Designing an antibody Fv against a YolD-like protein from Brevibacillus

This site posed a problem of mixed chemistry. Along a few strands and their neighbouring loops and helices, the YolD-like family protein from Brevibacillus offered tryptophan rings, positive and negative charges, and polar amides. A binder had to cover the rings while finding partners for the polar groups it took away from water.

Target sequence: MTSRIENPFSMRFVLPEQRELYLQMKQDDKLVPMPSLDQDELDSFHYMIRDSAREDYAIAVSWWEPAKEERGNICTIWGVVRWIDQNGRRIKVVNDEESLWIYMEQITNVQS

Starting Fv: VH: EVKLVESGPELKKPGETVKISCKASGFTFKESRMNWVKQAPGKGLKWMGWIDALDGELTYADDFKGRFAFSLETSASTAYLQINNLKNEDTATYFCAREDSKDYAMDYWGQGTTLTVSS VL: DIVMTQAPATLSVTPGDRVSLSCRASQSLNTAVYWYQQKSHESPRLLLKYASELASGIPSRFSGSGSGSDFTLTINSVEPEDVGMYYCQNNNGGPYTFGGGTKLEIK

In silico complex, binder last:
């Protein structure tokens, strides 16, 4: 096996199916399993979420979305926590472009 | 100087439609969630639901799914409650109440709109 | 839906009395309980947030306590203008529910 296949599209012609498979494998390589968080991290994130909601400042919220098997994508939004739904265990984060609900159990990181 | 001013009293017959308005001033309307609360004569408060003034996302309490519709006119800082196919049990005072994201409190209330549905 | 149960239904007091109004939630709310006052022919008025935080402009004779499922509104020295209905409200992100209310009246 050789490591010279760094750019499989350098061949004179490549079937569309071969190109699509290569691109899909590159996307699959970026998938991660659901990150594990300790209680100190969870407590810190919950504090920052509540503080953003009360003090009206933006934070970066990252969350895991399942995609393939037990792996998924880490997504991030920069915004202000507008609503906390404790019963539904989700937060609504808003910025100038969008608003969306993020479930607390999917949150992987919060940064100010 | 936050104010919520509701439309005036309504007298209706069963089967008709009513639209109650709630005009807000003194705060950024799009930063609020507008709640509607029903109070039948001599009864307690009953939460009907809300509409998020930012994006129009709404929730109805179970008893108010169907004939009840919330809407907004954001350019006029106004929330609306429409009740279709009016019934006698719709006789009540209807309050709008502002909720902000800082405390989630219904801290400012309209004066209430009295609706009487009578044959 | 979370059921909020208030007791007593009616409380008859003398001005100057210390009184307590009970509110019990059907499931734990931590401190997500708010209190409202409604005087005759008026709109509700926010009294307390998060079980114990006084709302703006509310006299210090009002106080609140509780966490979990049992909550209390206390008026240290009742004044005649305190006559009215008192409602607790679950504020746990929705759907919101109100208690049935406690009527406070002067003997």
């Amino acid at each position: 096996m050789t490591s010279r296949i760094e750019n499989p599209f350098s061949m004179r012609f490549v079937l569309p199916e071969q190109r699509e498979l290569y691109l899909q494998m590159k996307q699959d390589d970026k998938l991660v399993p659901m990150p594990s968080l300790d209680q100190d991290e969870l407590d810190s994130f919950h504090y920052m979420i509540r503080d953003s909601a009360r003090e009206d400042y933006a934070i970066a919220v990252s969350w895991w979305e399942p995609a393939k098997e037990e792996r998924g994508n880490i997504c991030t939004i920069w915004g202000v926590v507008r609503w906390i739904d404790q019963n539904g265990r989700r937060i609504k984060v808003v910025n100038d472009e969008e608003s969306l609900w993020i479930y607390m159990e999917q949150i992987t990181n919060v940064q100010s | 100087e936050v104010k919520l001013v509701e439309s005036g009293p309504e007298l209706k017959k069963p089967g008709e439609t009513v639209k109650i308005s709630c005009k807000a001033s003194g705060f950024t309307f799009k930063e609020s969630r507008m709640n509607w609360v029903k109070q039948a004569p001599g009864k307690g408060l009953k939460w009907m639901g809300w509409i998020d003034a930012l994006d129009g996302e709404l929730t109805y309490a179970d008893d108010f799914k169907g004939r009840f519709a919330f809407s907004l006119e954001t350019s006029a800082s106004t929330a609306y409650l429409q009740i279709n196919n009016l019934k006698n049990e719709d006789t009540a005072t209807y309050f709008c109440a502002r909720e902000d994201s800082k405390d989630y409190a219904m801290d400012y209330w309209g004066q209430g709109t009295t609706l009487t549905v009578s044959s | 839906d979370i059921v909020m149960t208030q007791a007593p239904a009616t409380l008859s007091v003398t001005p100057g009395d210390r009184v307590s109004l009970s509110c019990r939630a059907s499931q734990s709310l931590n401190t997500a309980v708010y209190w409202y006052q409604q005087k005759s022919h008026e709109s509700p008025r926010l009294l307390l947030k998060y079980a114990s935080e006084l709302a703006s402009g509310i006299p210090s004779r009002f106080s609140g306590s509780g966490s979990g499922s049992d909550f209390t509104l206390t008026i240290n020295s009742v004044e005649p203008e305190d006559v009215g209905m008192y409602y607790c409200q679950n504020n746990n992100g929705g759907p919101y529910t109100f208690g049935g209310g406690t009527k406070l009246e002067i003997k």

All structures and binding effects described here were computed, and none was measured in an experiment. H: and L: mark the binder's heavy and light chains, each numbered sequentially, and residues without a prefix belong to the target.

In the starting model, H:D52, H:D55 and H:E57 of CDR-H2 formed salt bridges with K92. H:R33, H:E99, H:S101 and H:Y104 lay against W83, while CDR-L3 met the loop at N87. Each candidate was built on and compared with the template, the best design up to that point.

1. H:S32A with L:Y50E left predicted binding about the same. In CDR-H1, H:S32 had hydrogen-bonded to R82 through its backbone, whereas alanine only grazed that residue. In CDR-L2, the faint contact of L:Y50 with R54 disappeared. Elsewhere, H:K102 gained a salt bridge to D56, and H:E31 no longer sat close to that like charge. Gains and losses may have cancelled, and the template was kept.

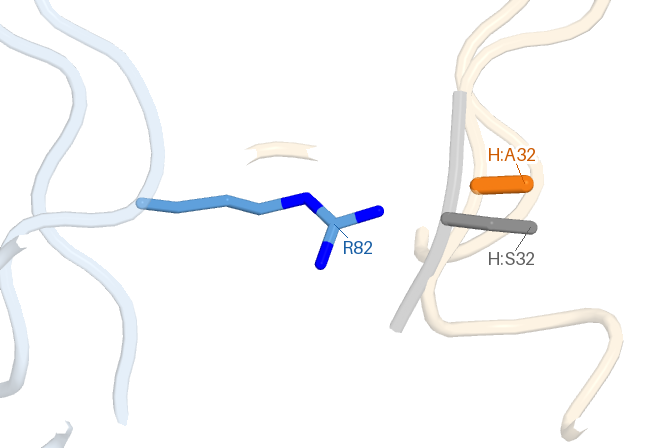
H:S32A beside R82, with the old side chain in gray, the new one in orange and target residues in blue. These views use one predicted model apiece and draw its polar contacts as dashes; the text follows the consensus of the predictions, so the two can differ.

2. The candidate carrying H:R33Y and L:G93K was predicted to bind far more weakly. H:R33 in CDR-H1 had rested against W83, and L:G93 in CDR-L3 had brushed D85 and Q86. The variant could not be placed reliably on the target, so its contacts were unknown and neither substitution could be singled out. Both were dropped.

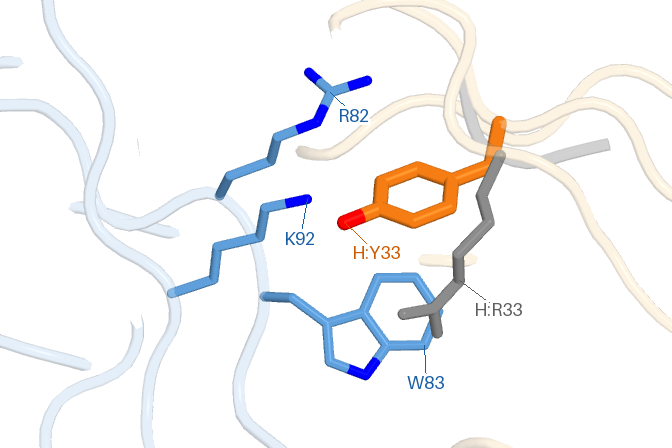
H:R33Y with R82, W83 and K92.

3. L:A32T made no appreciable difference to predicted binding. This CDR-L1 alanine had no stable contact with the target, and the larger threonine only just reached Q86. The H:K102 salt bridge to D56 appeared again without evident benefit, and the template stood.

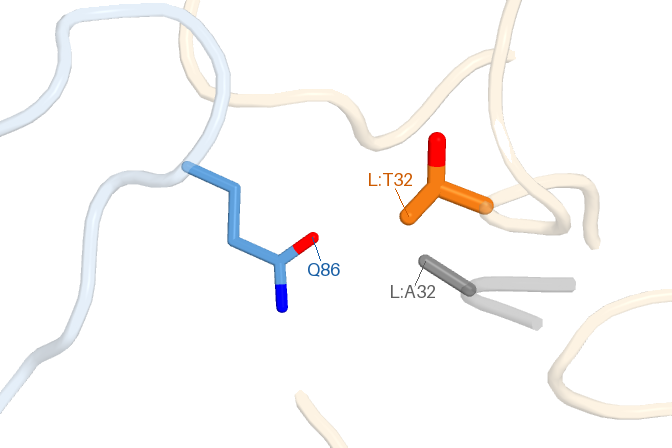
L:A32T near Q86.

4. On its own, H:R33Y was predicted to bind far more weakly, and was rejected. The arginine's contact with W83 gave way to an uncertain binding geometry, showing that this substitution alone could account for candidate 2. Arginine can lay its flat, positive tip against a tryptophan ring, and it may also have offset the acidic binder residues nearby. Tyrosine offered a ring, but neither the charge nor the flexibility.

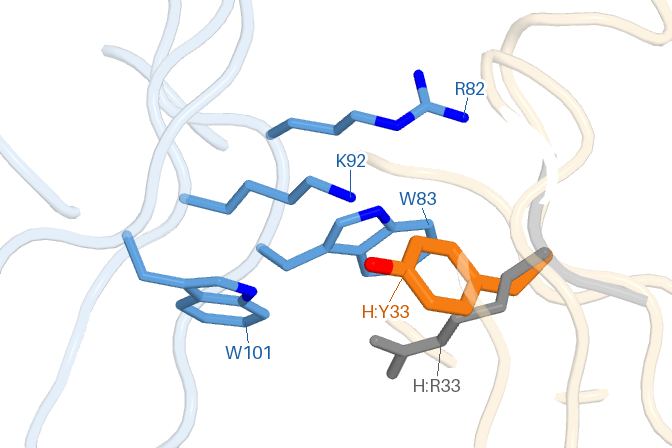
H:R33Y laid onto the earlier design's pose, with R82, W83, K92 and W101.

5. Weaker binding was predicted for H:D52T. The CDR-H2 aspartate had formed salt bridges with both R82 and K92 and a hydrogen bond with W83. No dependable model of the new complex emerged, but a neutral hydroxyl could not have replaced those charge pairs, which probably explained the decline. The aspartate stayed.

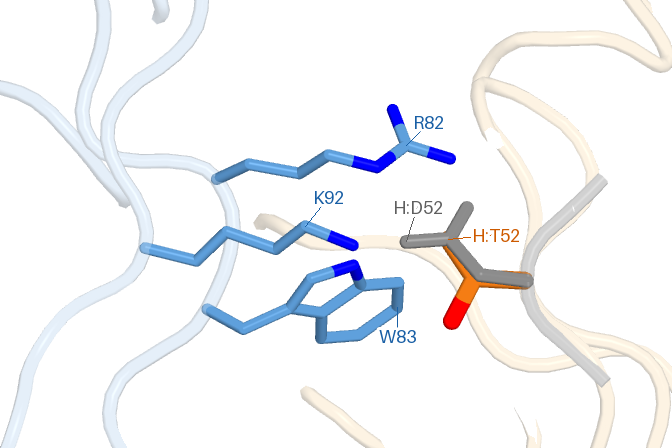
H:D52T laid onto the earlier design's pose, with R82, W83 and K92.

6. Combining H:E57V with H:D100L also gave a candidate predicted to bind more weakly. H:E57 had paired with K92 and had both hydrogen-bonded to W101 and leaned against it, while H:D100 in CDR-H3 had scarcely met W83. The new arrangement was unresolved. Losing the glutamate's polar contacts seemed the likelier cause, although the substitutions were not separated. Neither was kept.

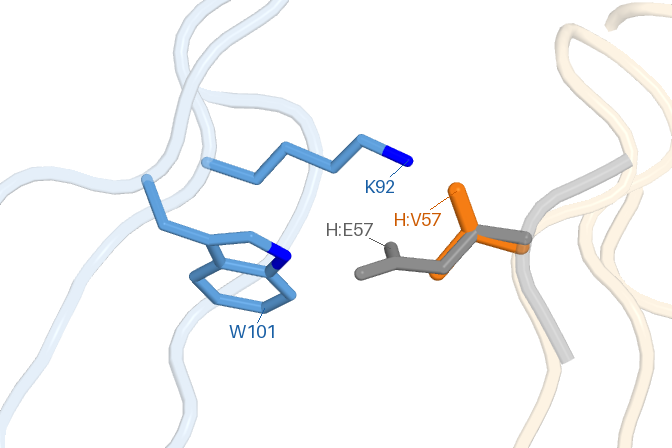
H:E57V with K92 and W101.

7. H:R33Y together with L:N92Q was predicted to bind far more weakly. Besides the arginine on W83, this pair altered a CDR-L3 residue that had lain against N87 and shared a backbone-to-backbone hydrogen bond with it. No trustworthy complex was obtained, and the pair was discarded. Because H:R33Y was so damaging alone, the result said little about the longer glutamine.

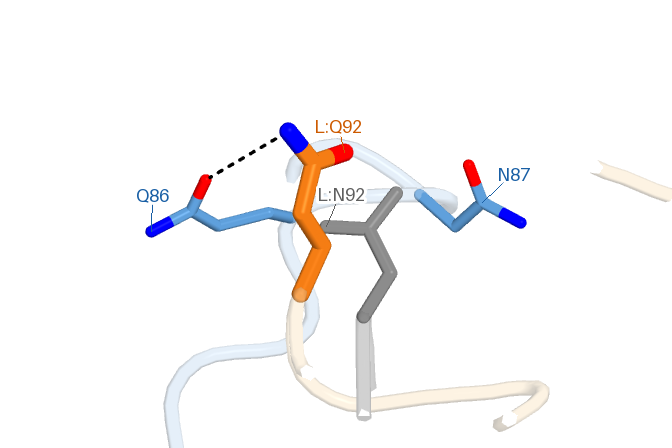
L:N92Q with Q86 and N87.

8. With H:S101F and L:G93S, predicted binding was essentially unchanged. The CDR-H3 phenylalanine kept the serine's contacts with R82 and W83 and extended to D56. L:S93 fitted against D85 and Q86 and hydrogen-bonded to the backbone of I84 and Q86, where glycine had hardly made contact. However, L:N92 lost its hold on N87, perhaps offsetting these additions. The template remained.

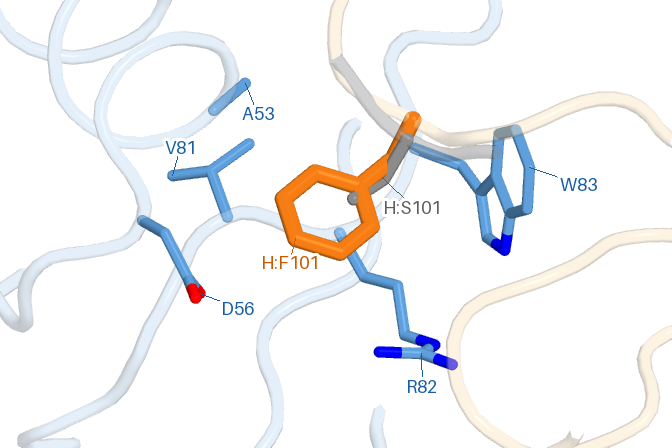
H:S101F with A53, D56, V81, R82 and W83.

9. H:D100N paired with L:G93D was predicted to bind far more tightly, and became the template. H:N100 touched W83 as lightly as the aspartate had. L:D93, unlike glycine, settled against D85, Q86 and N87 and hydrogen-bonded to the backbone of the latter two. A short carboxylate is a good acceptor for a loop's backbone NH groups, which may have outweighed the nearby negative charge of D85.

Elsewhere, H:K102 bonded to the backbone of A53 and R54, and H:E31 met R82 and was no longer close to D56. H:D52 lost its hydrogen bond to W83, and L:N92 its backbone bond to N87. The new contacts pointed toward L:D93, but removing the charge at H:100 might also have helped, and neither substitution was tested alone.

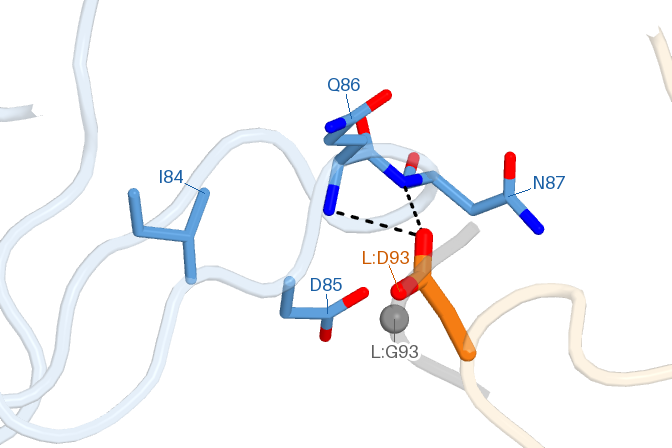
L:G93D with I84, D85, Q86 and N87.

10. Much weaker binding was predicted when H:Y104M was combined with L:D93E. The CDR-H3 tyrosine had covered W83 and hydrogen-bonded to the I84 backbone, and methionine lacked both its ring and its hydroxyl. Glutamate kept the charge of L:D93 but was one carbon longer, possibly too long for the same bonds to Q86 and N87. With no reliable structure, either could have been responsible, and both were set aside.

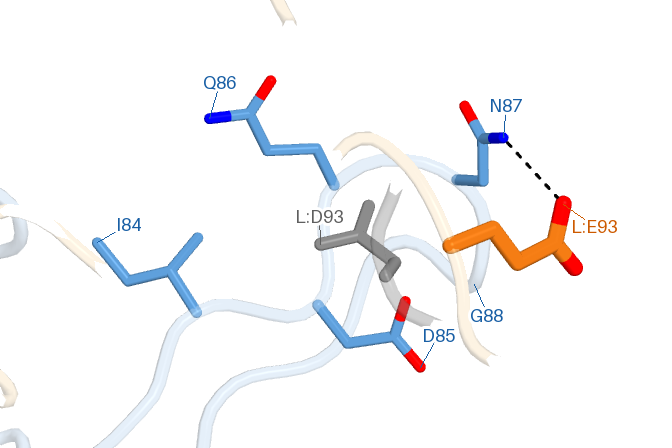
L:D93E with I84, D85, Q86, N87 and G88.

11. Repeated on the new template, H:R33Y was again predicted to bind far more weakly. The arginine had still been lying against W83, and its replacement left the binding position uncertain. The improvements of candidate 9 evidently did not make it dispensable, so it was retained.

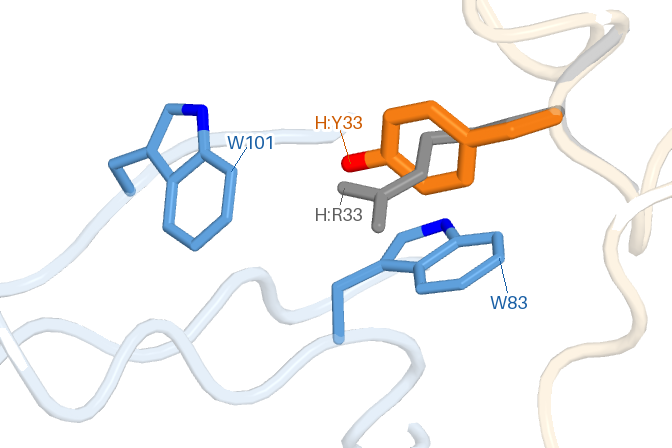
H:R33Y laid onto the earlier design's pose, with W83 and W101.

12. For H:D52L, the prediction was far weaker binding. In this template the aspartate's salt bridge was to K92 alone. Leucine has a similar branched shape but no charge, so it would presumably have left a greasy group beside the lysine's positive tip. The variant could not be modelled with confidence and was not kept.

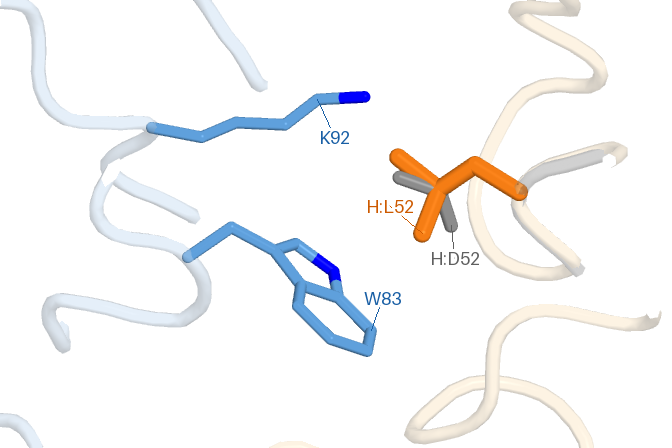
H:D52L laid onto the earlier design's pose, with W83 and K92.

13. The candidate with H:L54H and L:P95L was predicted to bind more tightly, and took over as the template. In CDR-H2, histidine preserved the leucine's contact with V94 and added a hydrogen bond to the N95 backbone, as a ring with polar nitrogens can. Neither proline nor leucine at L:95 touched the target steadily, although removing proline might have relaxed CDR-L3. In that loop, L:N91 came against Q86 and L:D93 gained a hydrogen bond to N87, while in the heavy chain H:K102 lost its bond to R54. The gain belonged to the pair.

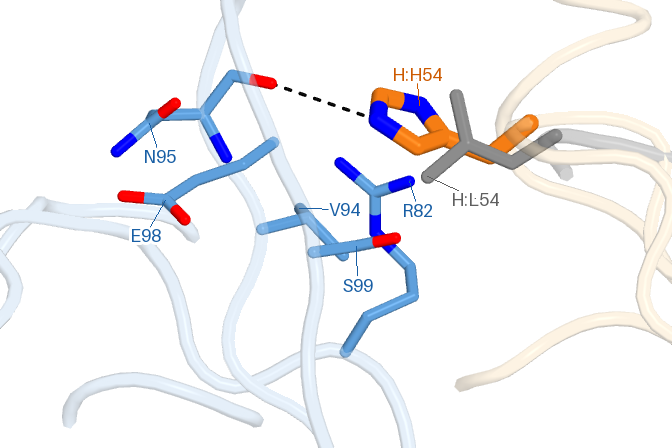
H:L54H with R82, V94, N95, E98 and S99.

14. H:E31Q with H:R33I was predicted to bind far more weakly, and the template stood. These CDR-H1 residues had contacted R82 and W83 respectively, and their replacements yielded no credible binding geometry. Isoleucine, like tyrosine, lacked arginine's charge and reach, so the result fitted a need for arginine, though neutralizing H:E31 could have contributed.

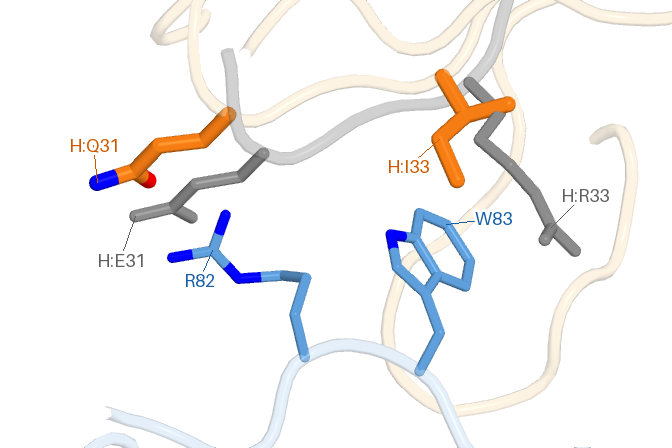
H:E31Q and H:R33I laid onto the earlier design's pose, with R82 and W83.

15. H:D52A was predicted to bind far more weakly as well, and was dropped. It removed the carboxylate that paired with K92, and the resulting complex was ill defined. Since alanine was too small to cause crowding, the missing charge was the simplest explanation shared with threonine and leucine.

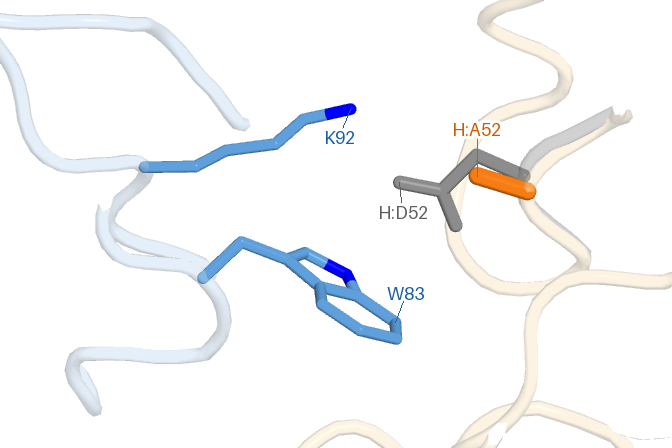
H:D52A laid onto the earlier design's pose, with W83 and K92.

16. Substituting H:R33T and H:Y104R together produced a candidate predicted to bind far more weakly. Both original side chains had flanked W83, and the tyrosine had also bonded to the I84 backbone. The new contacts could not be established, but an arginine at H:104 evidently did not make up for the combined loss. Neither substitution was carried forward.

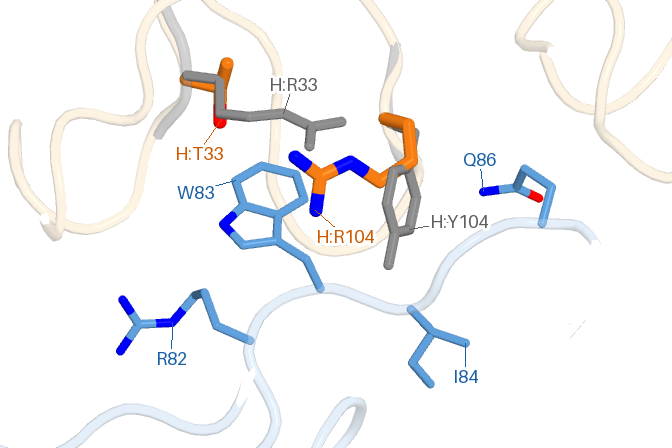
H:Y104R and H:R33T laid onto the earlier design's pose, with R82, W83, I84 and Q86.

17. Predicted binding barely moved with H:S101G, so serine was kept. Glycine only skimmed R82 and W83, where serine had fitted against them. L:N92 gained a hydrogen bond to N87 and L:D93 one to the G88 backbone, while the contacts of H:K102 with A53 and L:N91 with Q86 lapsed, as did one L:D93 bond to N87. Together with candidate 8, this suggested that side-chain size mattered little at H:101.

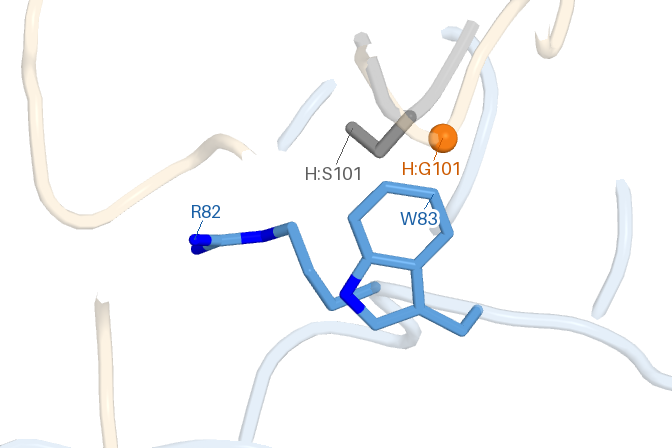
H:S101G with R82 and W83.

18. L:Y96N was predicted to bind more tightly, and became the template. Neither residue at this CDR-L3 position made a lasting contact with the target. Around it, H:K102 regained its bond to the R54 backbone, L:N92 bonded to N87 and L:D93 reached the G88 backbone, while L:N91 left Q86 and L:D93 gave up one bond to N87. The smaller side chain may have let the loops settle differently, but similar CDR-L3 shifts had brought no gain in candidate 17, so the contacts did not fully explain the result.

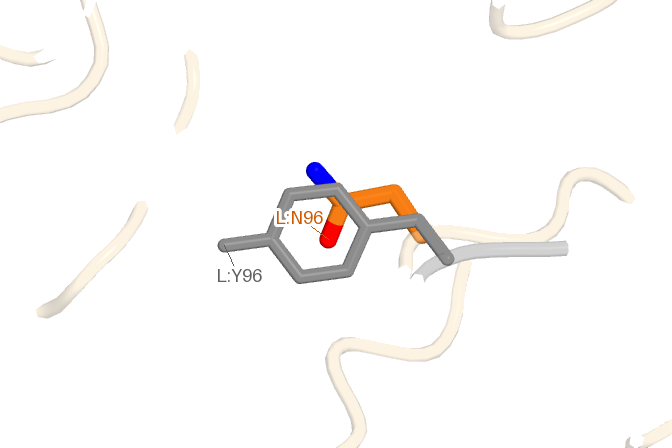
L:Y96N, with no target residue close enough to be drawn.

Candidate 18 was the best design overall, carrying H:L54H, H:D100N, L:G93D, L:P95L and L:Y96N. It was predicted to bind far more tightly than the starting Fv, with a confidently modelled interface.

Final Fv: VH: EVKLVESGPELKKPGETVKISCKASGFTFKESRMNWVKQAPGKGLKWMGWIDAHDGELTYADDFKGRFAFSLETSASTAYLQINNLKNEDTATYFCARENSKDYAMDYWGQGTTLTVSS VL: DIVMTQAPATLSVTPGDRVSLSCRASQSLNTAVYWYQQKSHESPRLLLKYASELASGIPSRFSGSGSGSDFTLTINSVEPEDVGMYYCQNNNDGLNTFGGGTKLEIK

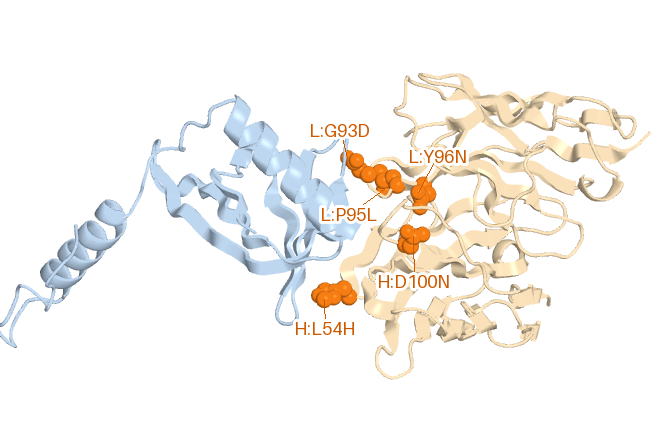
The whole final complex, with the target in pale blue, the binder in pale orange and side chains that differ from the start as orange spheres.

The predictions favored a binder that surrounded W83 and met K92 with negative charge. The clearest requirements were arginine at H:33 against the tryptophan and aspartate at H:52 beside the lysine. H:D55 and H:E57 completed the acidic cluster, and H:Y104 supplied a ring for W83 and a hydrogen bond to I84, though none of these three was tested alone.

Around that core, the favored designs used polar side chains to reach the target's backbone: a short aspartate at L:93 for Q86 to G88, histidine at H:54 for N95, and the original H:K102 for A53 and R54. The first two arrived alongside H:N100 and L:L95 respectively and shared the credit with them. Away from direct contact, asparagine was preferred to tyrosine at L:96, while varying H:101 or L:32 offered little. The predictions argued against replacing H:R33 or neutralizing H:D52, and more tentatively against removing the charge of H:E57, losing the ring of H:Y104 or lengthening L:D93.